Client: The target is a DoxX family protein from Nitrospirota. What kind of site does my minibinder face?

Target sequence: MTHPAGFLNRVIDHGAPAYLRIIRGVEALTPLFDLSVRLYLANIFWKGGMVKLSSWMSTVMLFTMVYDVPVLPPEVAAYLSTAVELGGSFLLAIGLAGRWAALSLFGLNIVAALSYGQLSEAALQEAFYWGILFLYFVLHGPGLISVDALLDRAYRRRQTTSATGRVASPQTASSGA

Starting binder: SLSMYQQEQALINLIDEVLQADDQIAAAQDVIDDLKDEYDADPDEDTQIMIFHMQKFLAYLEANA

In silico complex, binder last:
Amino acid sequence: MTHPAGFLNRVIDHGAPAYLRIIRGVEALTPLFDLSVRLYLANIFWKGGMVKLSSWMSTVMLFTMVYDVPVLPPEVAAYLSTAVELGGSFLLAIGLAGRWAALSLFGLNIVAALSYGQLSEAALQEAFYWGILFLYFVLHGPGLISVDALLDRAYRRRQTTSATGRVASPQTASSGA
Amino acid sequence: SLSMYQQEQALINLIDEVLQADDQIAAAQDVIDDLKDEYDADPDEDTQIMIFHMQKFLAYLEANA
């Protein structure tokens, strides 16, 4: 040990990079977490939509008696709920328009929870947790393992190719390459 | 306990069973009686909620008979 200040600086210089490598390693799991949570939510709501489609008359009856959706006729509410459950869950699962899919399912989840005639406290709390997860994807996006991410990468490659391409435009005239 | 979507699915299935029966009012009453027997054996909030909604369905059927 040479000097107290020099020792402390060496601890910081070597300890901080190691700690940051660990943090970066944990953060690298985020795309897997995003995919896993999306598939979890998508499976739940896809199953709900499929049951509604398979027993349509019973679904309309459910919306007549159990759900008290203001403003909408029961048949319209049943149609929209089913369409959002199937369409939204499919888009969320693959991560295409993931923020908008999450937003539509978020809205559906709130309306359903408030409109359902009687819910247990446990069911209502679970719906609240799903709402938090949907809001997470609205704010954060679907993550790197998604169709949105693939389209973003493809778009940026097109811009890079156009910027470095052999197009004889004024913007690229000074490039020797 | 059952999630909101599991309760929804269970209700859709029970309503479908009743709507397909020849005597819908008798079928709805049979479902309610089975649920009440289940509740008596194992009191559970989810079963109570299912009874509540099926009783509303029975009332609807009786009003439209």

Consultant: A mostly helical one. It combines nonpolar target residues such as M61, L62, M65 and W130 with charged K52 and E85 and a loop from Y116 to S120. The binder meets it mainly through its first and third helices. All structures and outcomes here are computed, and none has been checked by experiment.

Client: With the starting binder as the current lead, what does D16K do?

Consultant: It is predicted to be neutral. In the binder's first helix, D16 hydrogen bonds to target S58 through both backbone and side chain. Lysine keeps only the backbone bond, which suggests the other is dispensable. The mutation is not carried forward.

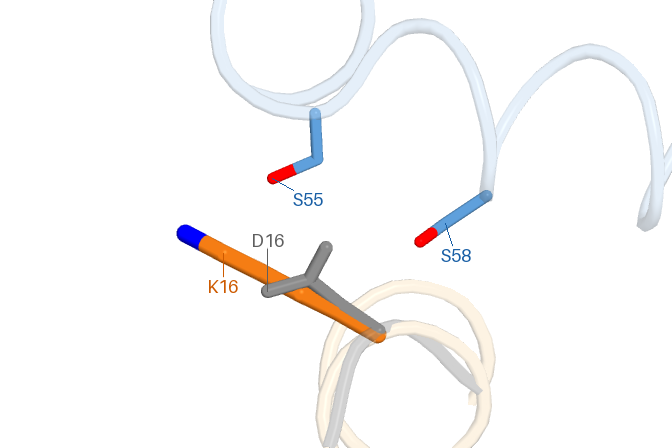
D16K near target S55 and S58, with the old side chain gray, the new one orange and target residues blue. Only one of the repeated predictions is pictured each time, with dashes for its possible hydrogen bonds; the description keeps to bonds found in a majority of the models.

Client: What about F57I, in the third helix?

Consultant: This mutant comes out level in the prediction, so the current lead stays. Phenylalanine rests against target M61 and M65, while the smaller isoleucine reaches only M65, apparently at little cost.

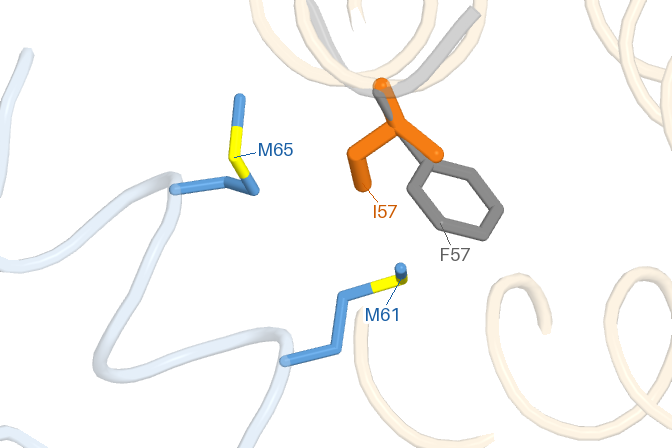
F57I beside target M61 and M65.

Client: And I15A, in the first helix?

Consultant: It is predicted to diminish binding and is dropped. Isoleucine fits against target S58, M61 and L62, whereas alanine just grazes S58. Lost nonpolar packing is the likely cause, even though binder Y5 gains contact with target E85.

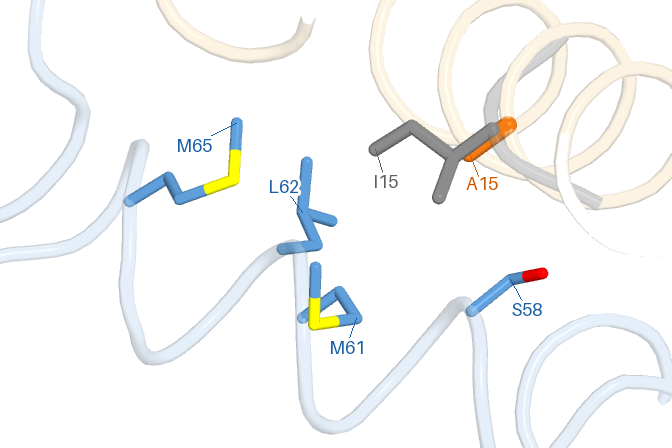
I15A with target S58, M61, L62 and M65.

Client: How does S3T fare?

Consultant: It is predicted to be harmless, but offers no reason to keep it. Serine, in the binder's opening loop, touches target W130. Threonine adds target E126, and binder M4 picks up target Y116, so extra contacts need not improve a design.

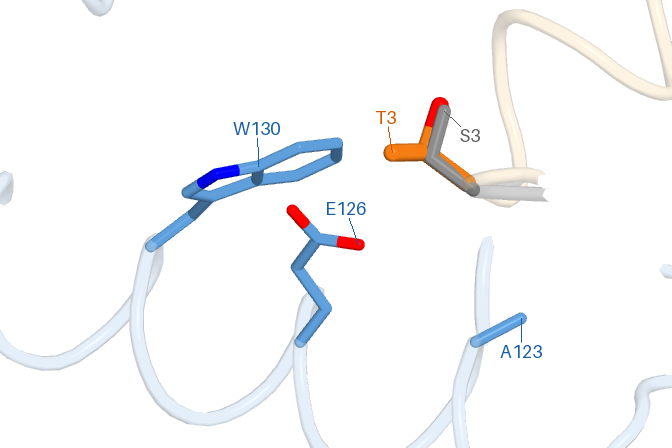
S3T with target A123, E126 and W130.

Client: What happens with Q7M?

Consultant: Predicted binding is about the same, and the current lead stands. This first-helix glutamine only skims the target around Y116, Q118 and L119. Methionine settles against Y116, and binder M4 and Y5 gain contacts too, without evident benefit.

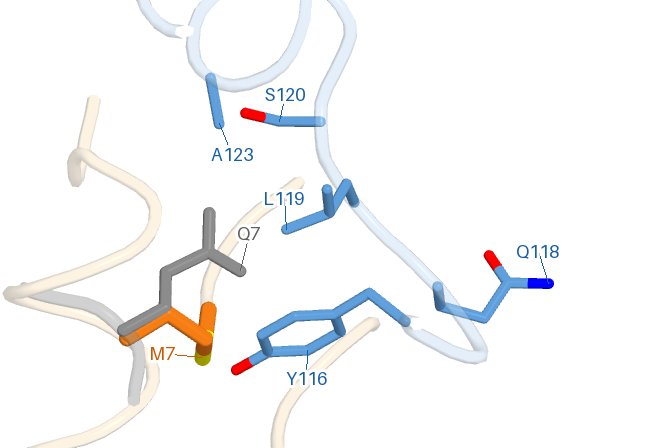
Q7M with target Y116, Q118, L119, S120 and A123.

Client: And L2Y?

Consultant: It is predicted to be neutral and is left out. Leucine and tyrosine both merely brush target S120 and A123 from the opening loop, so the position seems peripheral.

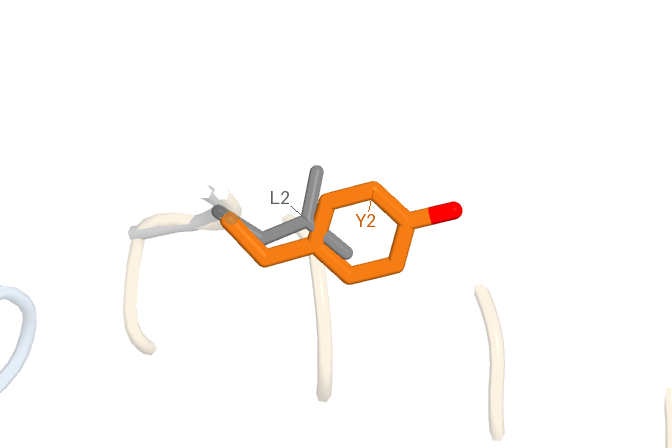
L2Y, with no target residue near enough to be drawn.

Client: What does E45P do in the third helix?

Consultant: The mutant ties with the current lead in the prediction and does not replace it. Glutamate touches target S120, while proline has no lasting contact. Proline often disrupts helices, but this position appears to tolerate it.

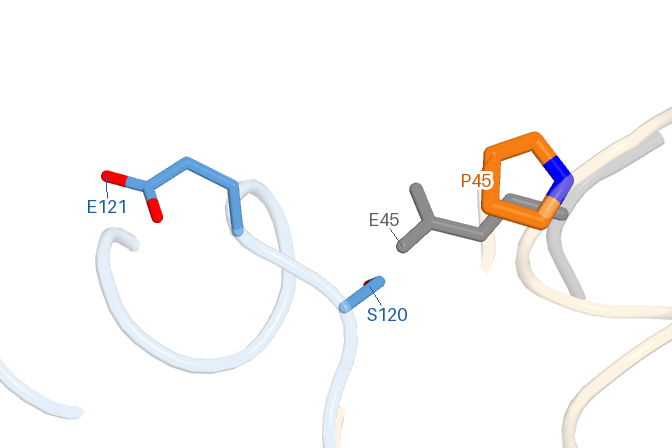
E45P near target S120 and E121.

Client: How about M4E?

Consultant: It is predicted to destabilize the complex, so methionine stays. From the first helix, M4 nestles among target A112, A113 and L119. Glutamate still touches A112 and L119 and hydrogen bonds to the A113 backbone, but that probably cannot repay the cost of moving a charge from water into nonpolar surroundings.

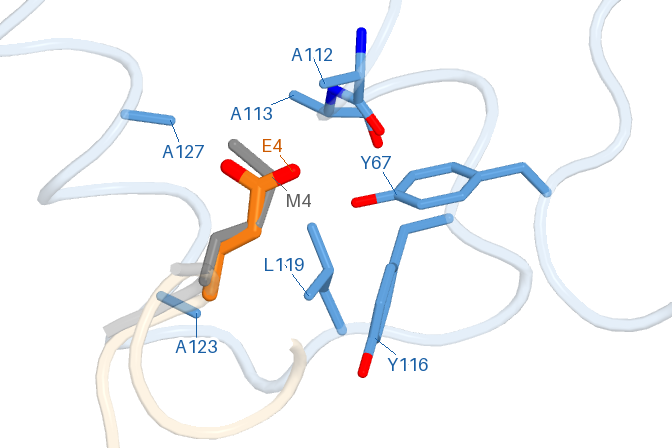
M4E among target residues including A112, A113, Y116 and L119.

Client: And E45A?

Consultant: It is predicted to be harmless, with no change of lead. Like proline, alanine gives up the contact with target S120, so that contact probably contributes little.

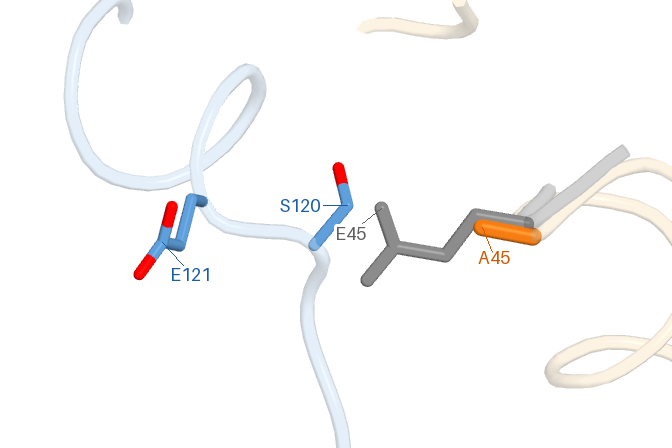
E45A near target S120 and E121.

Client: What about E8M, in the first helix?

Consultant: It is predicted to be neutral and is not adopted. Glutamate forms a salt bridge with target K52, hydrogen bonds to Y67 and touches L62, but lies near the like-charged E85. Methionine instead lies against target G48, V51, K52 and Y116, and neighboring contacts shift. New packing and relief from repulsion may offset the lost polar bonds.

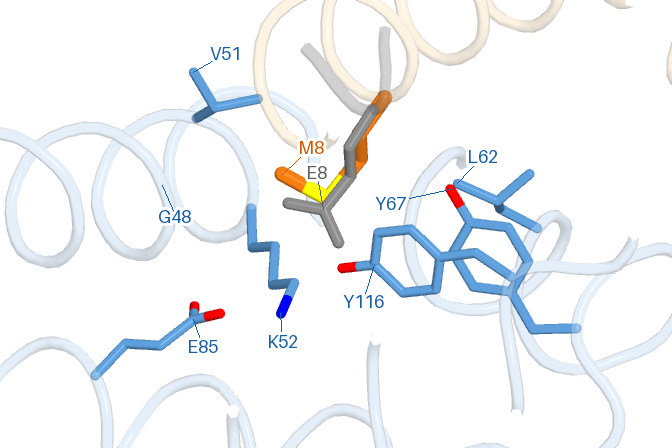
E8M with target G48, V51, K52, L62, Y67, E85 and Y116.

Client: And Q9E, next door?

Consultant: It is predicted to boost binding, and this mutant becomes the current lead. Both side chains touch target V51, while binder Y5 gains contact with target G48 and E85. Those gains also appear with the neutral E8M, so the contacts don't explain the result. Attraction to nearby target K47 is conceivable, though no salt bridge is modelled.

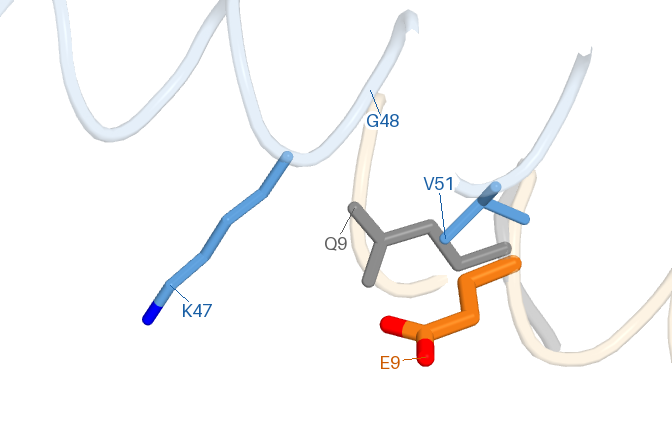
Q9E with target K47, G48 and V51.

Client: What does S3N do on top of Q9E?

Consultant: It comes out ahead in the prediction, making Q9E/S3N the current lead. Asparagine keeps serine's contact with target W130 and adds E126. Threonine does the same without benefit, so reaching E126 is not a sufficient explanation. The difference could lie in the amide group or in the Q9E background.

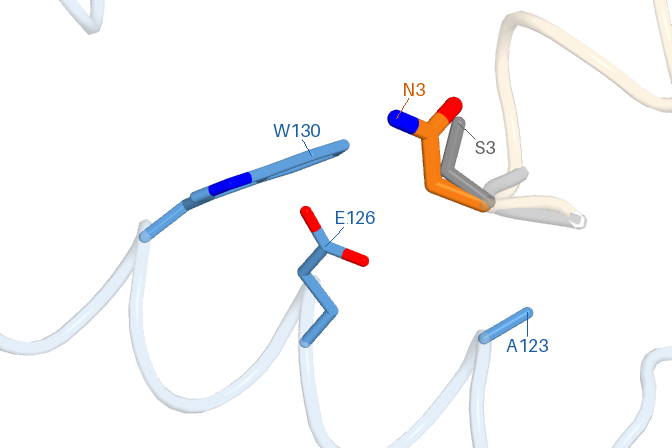
S3N with target A123, E126 and W130.

Client: How does L11D fare, in the first helix?

Consultant: It is predicted to stabilize the complex, and Q9E/S3N/L11D is now the current lead. Leucine's packing against target L62 and V66 gives way to a hydrogen bond from aspartate to target Y116. Binder Q7, E8 and L19 gain contacts with target L119, Y116 and S58 respectively, while binder M4 loses Y116. A carboxylate is a good partner for a tyrosine hydroxyl, and the bond may help seat the helix.

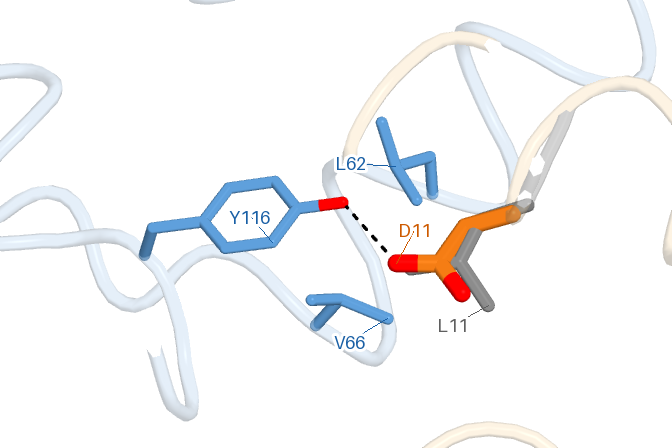
L11D with target L62, V66 and Y116.

Client: What about Y5W, in the same helix?

Consultant: It is predicted to be neutral, so tyrosine stays. In the current lead, Y5 lies against target F45, G48, E85 and W130 and hydrogen bonds to E85. Tryptophan adds target I44 and A112 but forfeits that bond, and binder N3 loses target E126. The gains and losses plausibly cancel.

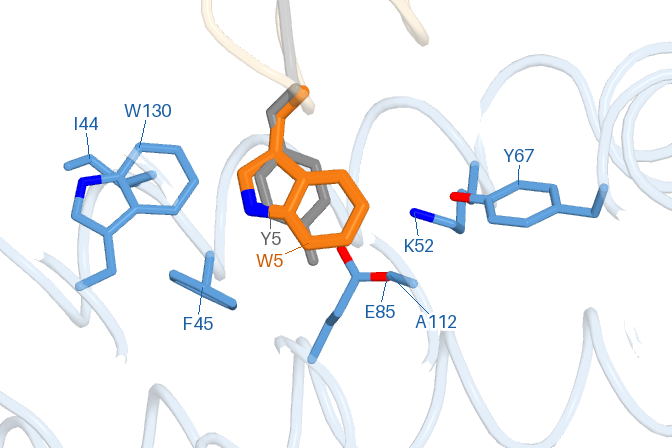
Y5W among target residues including I44, F45, E85, A112 and W130.

Client: And Y60F, in the third helix?

Consultant: It comes out even in the prediction, leaving the current lead in place. Both rings cover target M61 and M65, and phenylalanine also reaches T64. The hydroxyl seems unnecessary here.

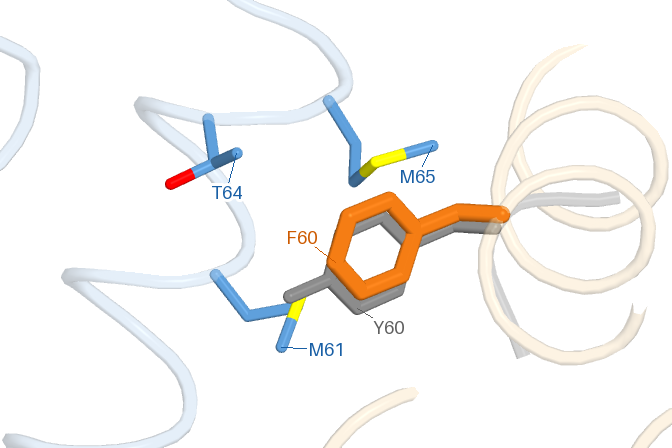
Y60F with target M61, T64 and M65.

Client: What does I15H do?

Consultant: It is predicted to be strongly deleterious and is dropped. The mutant has no reliable modelled placement on the target, so its contacts cannot be described. Isoleucine sits against target S58, M61 and L62, and a polar, flat histidine probably fits that largely greasy surface poorly. Together with I15A, this suggests the position needs both bulk and nonpolar character.

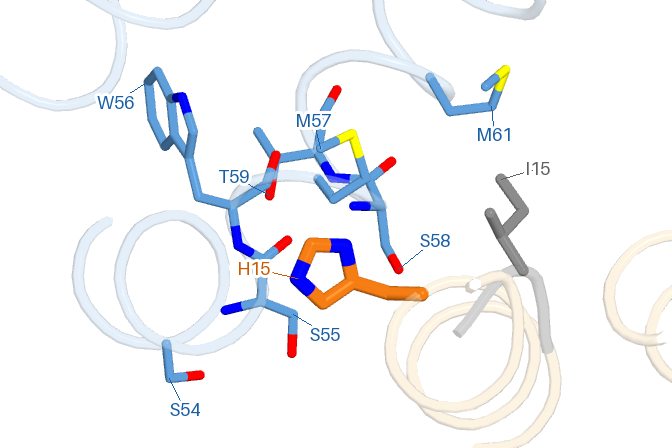
I15H laid onto the current lead's pose, near target residues including S55, M57, S58 and M61.

Client: Which design is best overall?

Consultant: S3N/Q9E/L11D, which comes out far ahead of the starting binder in the prediction and has a confidently modelled interface.

Its sequence: SLNMYQQEEADINLIDEVLQADDQIAAAQDVIDDLKDEYDADPDEDTQIMIFHMQKFLAYLEANA

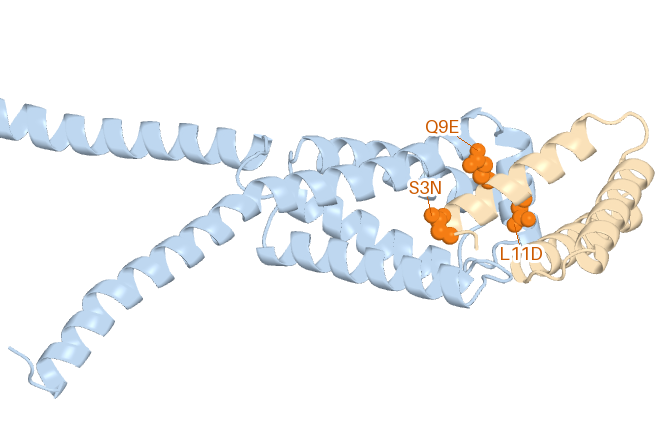
The whole final complex, with the target pale blue, the binder pale orange and the S3N/Q9E/L11D side chains as orange spheres.

Client: So what does this target want from a binder?

Consultant: The predictions favor a first helix with sizeable nonpolar side chains at two places: I15 against target M61 and L62, and M4 against target A112, A113 and L119. Around them, they favor asparagine at binder position 3 beside target E126 and W130, glutamate at 9 beside target V51, and aspartate at 11 to bond with target Y116. Position 5 accepts tyrosine or tryptophan, and position 8 glutamate or methionine.

The third helix covers target M61 and M65 with F57 and Y60, each of which tolerates the nonpolar replacement tried. Its I49, F52 and H53 meet the target loop around Q118, though no mutant tests them. Binder positions 2, 7, 16 and 45 appear permissive. What the predictions advise against is a negative charge at position 4, and a very small or polar side chain at position 15.